Biochemist: This site mixes exposed greasy side chains with a scattering of arginines and a lysine, so a binder must cover the former without stranding the charges. The target is pimeloyl-ACP methyl ester carboxylesterase from Actinomycetes: MSATPERSLATATDGTEVRGYDEGRGPVVVVIGPGLDDGRRTARLAGCLTPRFRVIRLHRRQYRNDLKRANPAPCAVAQEAGDVLAVVAALGGPVVVYGHSSGAVVALEALAASPSSFTGAVVFEPPSVTGTPLSGENGEILGRARAAVAAGRPGTAMALVFRHTVGLPSWQAWPAAALTAMIPRYRALVPCQLDDLEAIDALGVRLDAYERIHVRTVLLGGDRSPSHLAERLDALARVMPEAERVVMPGYDHGADLKSPKTVARVIEDLAGQPSHGA

The starting minibinder has 68 residues and two helices: MKLTEKELLEIQIKALELWTEGFKKAIKKVSDKKKRKKLTDDFIHVIDSLYVFIDHEFEIVEEDAAQE

A model of the two together, with the target as the first chain:
């Protein structure tokens, strides 16, 4: 894993330090990780990019247990989008942004809020709400998951999320949840994952806002991912004016670990191509 | 996360047992030949993903170094 120390990248408008990793040299790529990530998940992808890019990897506010111990209030997607924009401002200009899963939802909101801050975007399988909330029509999945955490059963909470929100079949969801609960670092992030899910559902349907994103955007997915993720990417493709839908054959939602080079190539192709001759 | 070789092996074995038991239960419910092949292919992909995840998550250290 990267030996680069975490550092302050910017100060958000509410005075909170935005933290993460700053690696490599060259054109800037800002990387926003998925759920259950404190910034370490994105290290392999960054390693593929740092020979040619300056890579800024966020430790997302949503997954900062130090902040949540001081103030347990939920973190909204808009606050995380603001953190991204504060980082872009501190870097002095527009950047390429990459977001994965819930981090892709943050990226989309940052793009919608300030398109001029970005020269391009890669959005990997956001669980964007297109109708029914991720936690169910009445939030019942989230309610059950939070009850499981309160009862000291974070593995049960993650099984509910994997099965009903991510869309894994039961035979995959329960082992993945058990493994998550066995690893202390992941177990400690389970409440943050539930907050992340809640924040996405509270954000709701944003397709009308995304019609105004005039930034070249790759909508990236794997063909082995749960089908709802492809359906959400297709919904985004119908409304985003400068979007290109790209499929990674043979990969799923975990392509960033299984083949970080494949994901990196998508980012490099977007970032390395000037708008002329497109 | 830093682990000795013994600790890592224990996690790998436990994870394989969990996924194998889940797969065994799932395959028993499916009689269609094409669906059984799809499920088996999915299991192989999941096991590969598990290897990649464990390789990402854990760093092997010598036993005396792990005590620090």
């Amino acid at each position: 894993m990267s030996a680069t120390p975490e550092r302050s990248l910017a100060t958000a408008t509410d005075g909170t330090e935005v933290r993460g990793y700053d690696e490599g040299r060259g054109p800037v790529v800002v990387v926003i990780g998925p759920g259950l990530d404190d910034g370490r998940r994105t290290a392999r992808l960054a390693g593929c990019l740092t020979p040619r890019f300056r890579v800024i990897r966020l430790h997302r506010r949503q997954y900062r247990n130090d902040l949540k111990r001081a103030n347990p209030a939920p973190c909204a997607v808009a606050q995380e989008a603001g953190d991204v924009l504060a980082v872009v401002a501190a870097l002095g200009g527009p950047v390429v942004v990459y977001g994965h899963s819930s981090g892709a939802v943050v990226a989309l909101e940052a793009l919608a809020a300030s398109p001029s801050s970005f020269t391009g975007a890669v959005v990997f399988e956001p669980p964007s709400v297109t109708g029914t909330p991720l936690s169910g029509e009445n939030g019942e999945i989230l309610g059950r998951a939070r009850a499981a955490v309160a009862a000291g059963r974070p593995g049960t909470a993650m099984a509910l999320v994997f099965r009903h929100t991510v869309g894994l079949p039961s035979w995959q969801a329960w082992p993945a949840a058990a493994l998550t609960a066995m690893i202390p670092r992941y177990r400690a992030l389970v409440p943050c994952q539930l907050d992340d899910l809640e924040a996405i559902d509270a954000l709701g349907v944003r397709l009308d806002a995304y019609e105004r994103i005039h930034v070249r955007t790759v909508l990236l997915g794997g063909d082995r991912s749960p089908s709802h993720l492809a359906e959400r990417l297709d919904a985004l493709a119908r409304v985003m004016p400068e979007a290109e839908r790209v499929v990674m054959p043979g990969y799923d939602h975990g392509a960033d670990l299984k083949s970080p080079k494949t994901v990196a190539r998508v980012i490099e192709d977007l970032a390395g191509q000037p708008s002329h001759g497109a | 996360m830093k682990l000795t070789e013994k600790e890592l092996l224990e996690i790998q074995i436990k994870a394989l047992e969990l996924w194998t038991e889940g797969f065994k239960k799932a395959i028993k419910k499916v009689s269609d030949k094409k669906k059984r092949k799809k499920l088996t292919d999915d299991f192989i992909h999941v096991i590969d993903s598990l290897y990649v995840f464990i390789d990402h998550e854990f760093e092997i250290v010598e036993e005396d170094a792990a005590q620090e």

Structural biologist: Every structure and binding outcome here is computed, and none comes from an assay.

Biochemist: The first candidate combines K14S and E57V. Binder Lys14, in helix 1, rests on target Met182. Glu57, in helix 2, touches Ile183, pairs with Arg185 and hydrogen-bonds to Tyr186. How does binding respond?

Structural biologist: Predicted binding suffers badly. The binder shifts, Ser14 has no steady partner, and Val57 keeps only nonpolar contacts. Losing the carboxylate plausibly matters, though neither substitution is isolated.

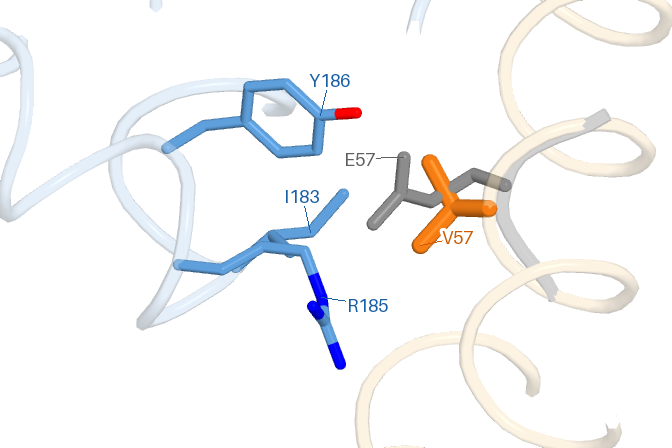
E57V beside target Ile183, Arg185 and Tyr186, with the old side chain gray, the new orange and target residues blue. These views use one predicted model apiece and draw its polar contacts as dashes; the description keeps to bonds found in a majority of the models.

Biochemist: Now K14D with V46H, where helix 2's Val46 contacts target Gln172. How does that rank against the incumbent, our best so far?

Structural biologist: Far below it in predicted binding. Asp14 scarcely reaches Met182, while His46 still meets Gln172. Either polar newcomer might sit poorly on this rather greasy surface.

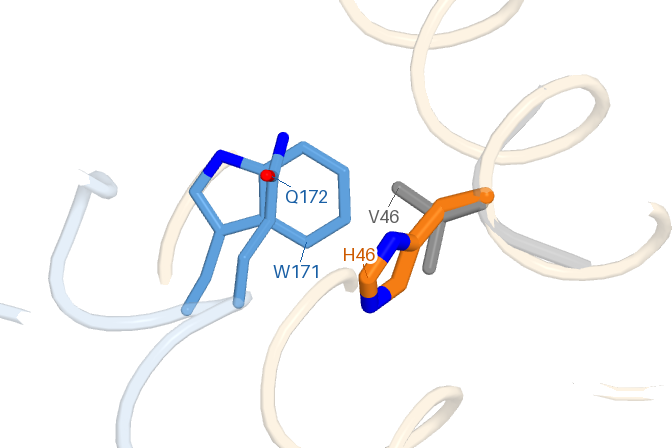
V46H beside target Trp171 and Gln172.

Biochemist: Would K14I alone, at that Met182 contact, hurt?

Structural biologist: No, likely no real effect, so the incumbent stays. Ile14 makes no lasting contact, and the binder moves, bringing its Gln12 onto target Leu179 and Met182 while giving up other helix 1 contacts. The lysine itself seems dispensable.

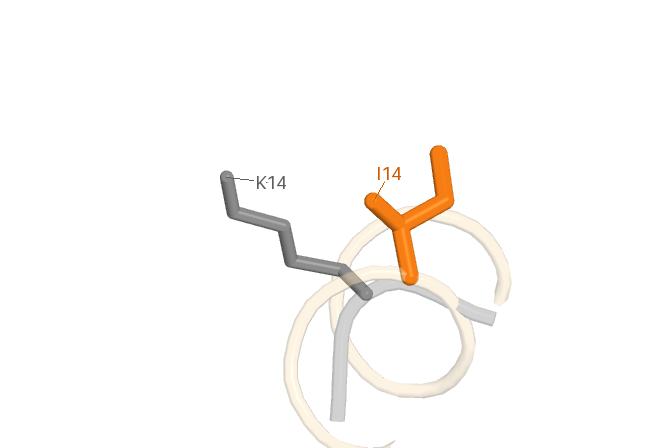
K14I, with the old binder laid onto the new pose and no target residue near enough to draw.

Biochemist: In helix 2, Asp55 pairs with target Arg44, and His56 lies against Arg44 and Leu257, hydrogen-bonding to Arg40's backbone. Could D55Y with H56F tighten the hold?

Structural biologist: No, the modelled hold is far looser. Tyr55 finds no steady partner, and Phe56 keeps only Arg44. Aromatic bulk apparently cannot replace the salt bridge and hydrogen bond together.

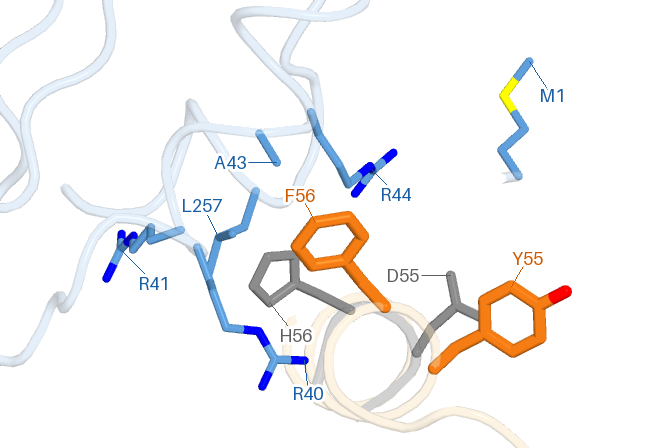
D55Y and H56F near target Arg40, Arg44 and Leu257.

Biochemist: Binder Leu50 grazes target Leu179, and Phe53 covers Leu179, Ile183 and Tyr186. Do L50Y and F53Y improve complementarity?

Structural biologist: No, predicted binding is about unchanged, and neither is kept. Tyr50 settles on Ala176 and Leu179 while Tyr53 turns to Leu257, suggesting an even exchange of packing.

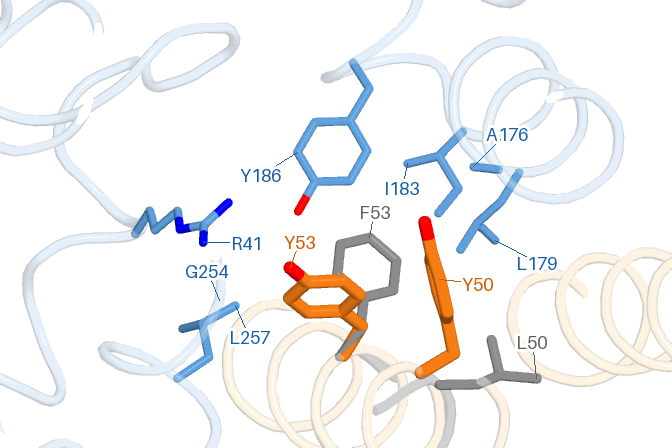
L50Y and F53Y among target Ala176, Leu179, Ile183, Tyr186 and Leu257.

Biochemist: Ala26 and Leu39, one from each binder helix, both touch target Trp171. Would A26V with L39F bind better or worse?

Structural biologist: Worse than the incumbent, by prediction. Val26 keeps the contact and Val46 gains one, but Phe39 hardly reaches the indole. The larger pair may fit awkwardly around it.

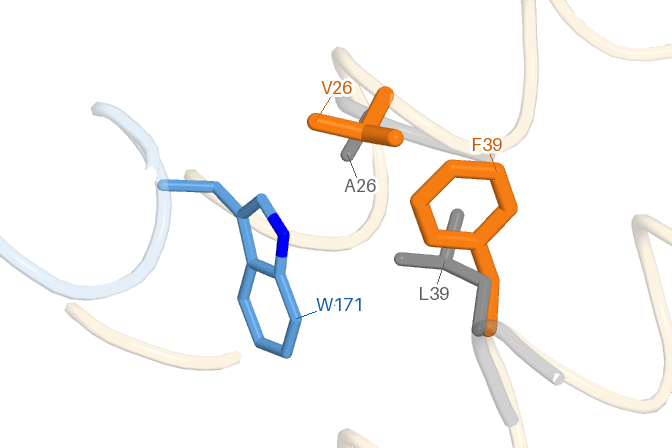
A26V and L39F around target Trp171.

Biochemist: What is the effect of A26L, at the same Trp171 contact, with S49R, whose serine hydrogen-bonds to target Lys258?

Structural biologist: Predicted binding suffers greatly, and no reliable pose emerges, so contacts cannot explain it. Leucine might crowd the tryptophan, or arginine might repel the lysine.

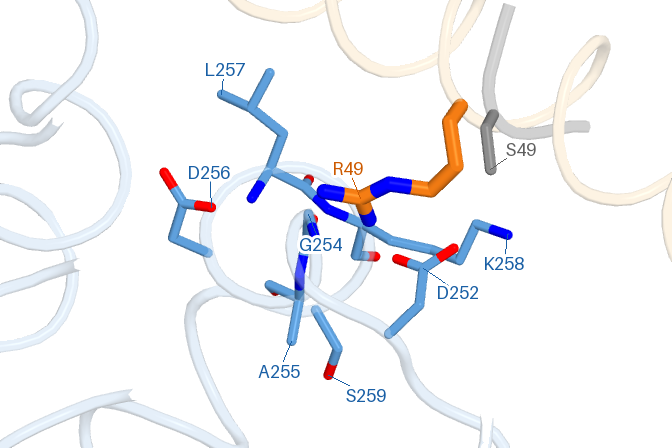
S49R laid onto the earlier design's pose, near target Asp252, Leu257 and Lys258.

Biochemist: Where does M1G rank? The binder's Met1, in the terminal loop, just brushes target Pro184.

Structural biologist: Above the incumbent in predicted binding, so it takes over. Gly1 has no steady contact. The binder shifts: its Lys14 leaves Met182, while Gln12 packs on Leu179 and Met182 and hydrogen-bonds to Leu179's backbone. K14I produces a similar shift without benefit, so the contacts leave the gain unexplained.

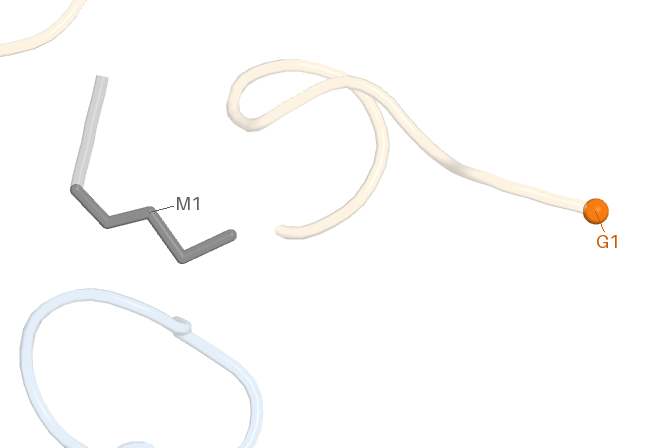
M1G, with the old binder laid onto the new pose and no target residue near enough to draw.

Biochemist: With Gly1 in place, helix 1's Trp19 lies on target Trp171 and Pro175. Would W19F hurt?

Structural biologist: Yes, it's predicted to hurt. Phe19 retains Pro175 but loses Trp171, probably because the smaller ring cannot span both.

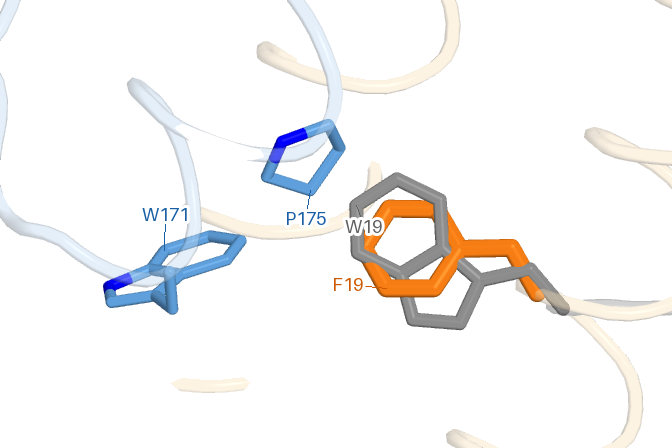
W19F beside target Trp171 and Pro175.

Biochemist: Ile11, on the same helix, only skims target Met182. Could I11V give a tighter hold?

Structural biologist: No, the expected hold stays similar, and Ile11 remains. Valine skims Met182 too, so the missing carbon presumably contributes little.

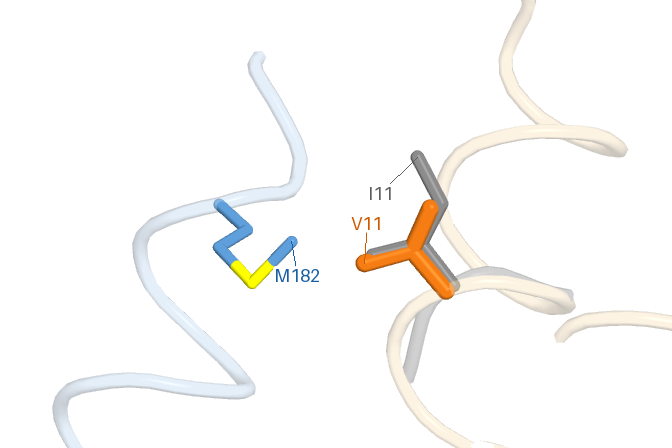
I11V beside target Met182.

Biochemist: Binder Asp41 lightly touches target Arg224. His56 now contacts target Arg41, Arg44 and Leu257, still bonding to Arg40's backbone. Do D41S and H56Q improve the fit?

Structural biologist: No, predicted binding worsens sharply. Ser41 stays marginal, while Gln56 loses Leu257 and moves its hydrogen bond to Arg41's backbone. That makes position 56 the likelier cause, though the substitutions come together.

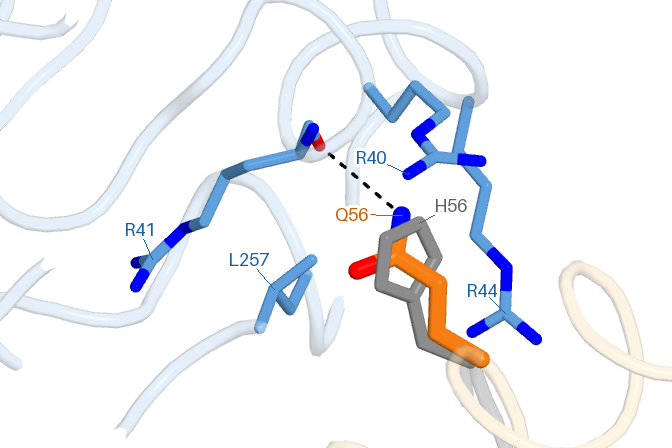
H56Q among target Arg40, Arg41, Arg44 and Leu257.

Biochemist: Binder His45 hydrogen-bonds to target Arg224 and Asp252, and Val46 now contacts Trp171 and Gln172. Is H45N with V46Y better or worse?

Structural biologist: Neither; predicted binding is about the same, and the incumbent stands. Asn45 loses both bonds but adds one from its backbone to Lys258. Tyr46 keeps the packing and bonds to the backbones of Gln172 and Ala176. Gains may offset losses, and position 46 evidently has room for a ring.

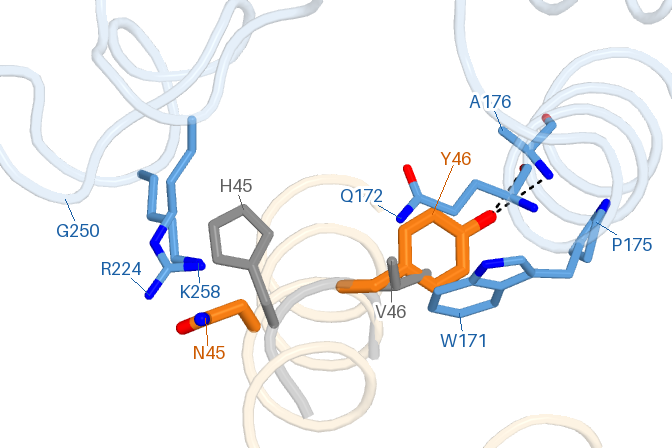
H45N and V46Y near target Trp171, Gln172, Ala176, Arg224 and Lys258.

Biochemist: What does H56V do alone, at the site between target Arg40, Arg41, Arg44 and Leu257?

Structural biologist: Predicted binding suffers heavily. Val56 still touches Arg44 and Leu257 but loses Arg41 and the bond to Arg40. This isolates the histidine, whose combination of flat ring and polar nitrogens probably suits the site as phenylalanine, glutamine and valine do not.

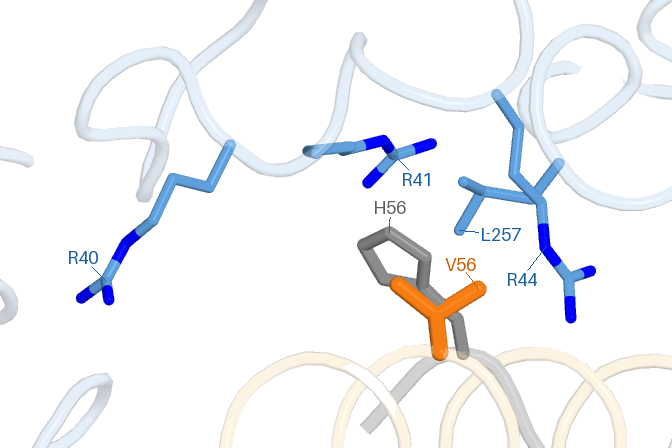
H56V among target Arg40, Arg41, Arg44 and Leu257.

Biochemist: How does E57D with E59Q rank? Binder Glu57 still engages target Ile183, Arg185 and Tyr186, and Glu59, also in helix 2, pairs with Arg44.

Structural biologist: Above the incumbent in predicted binding, and both are kept. Asp57 preserves the Arg185 salt bridge and Tyr186 hydrogen bond, and Gln59 hydrogen-bonds to Arg44. Asp57 leaves Ile183, where binder Glu5, Leu8 and Leu9 now pack, although some polar contacts to Arg224 and Lys258 disappear. The shorter acid may make room for helix 1, but neither substitution can take sole credit.

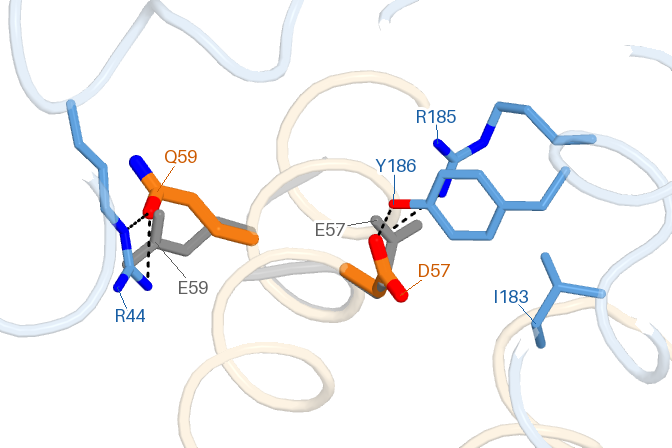
E57D and E59Q beside target Arg44, Ile183, Arg185 and Tyr186.

Biochemist: Which design is best overall?

Structural biologist: That one, carrying M1G, E57D and E59Q. It has a confidently modelled interface and is predicted to bind far better than the start: GKLTEKELLEIQIKALELWTEGFKKAIKKVSDKKKRKKLTDDFIHVIDSLYVFIDHDFQIVEEDAAQE

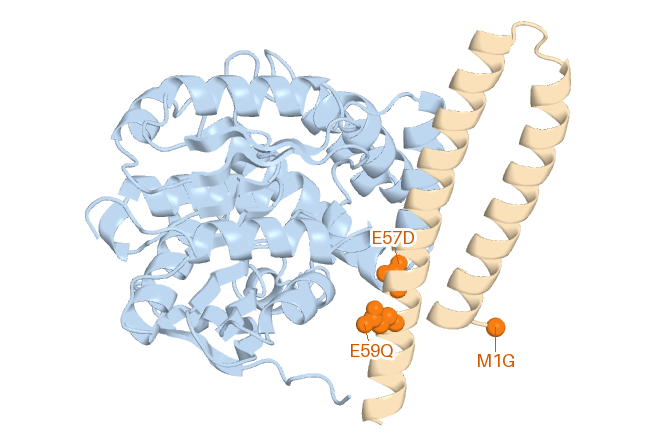
The whole final complex, with the target pale blue, the binder pale orange and the changed side chains as orange spheres.

Biochemist: So what does this target want?

Structural biologist: The predictions favor nonpolar cover for its greasy patches: binder Trp19 across Trp171 and Pro175, Val46 on Trp171, Leu50 on Leu179, and Leu8 and Leu9 on Ile183, with Gln12 bonding to Leu179's backbone. They favor histidine at 56, against target Arg41 and Leu257, even though its Arg40 bond is not a steady feature of the best design. Acids face the target's arginines: Asp42 at Arg224, Asp55 at Arg44, Asp57 at Arg185 and Asp64 at Arg40, while neutral Gln59 suffices beside Arg44. Glycine is preferred to methionine at position 1, and positions 11 and 14 tolerate some change.

They argue against replacing His56 or shrinking Trp19. Less certainly, since these come from paired substitutions, they discourage removing the acids at 55 and 57, enlarging residues 26 and 39, or putting a positive charge at 49, opposite target Lys258.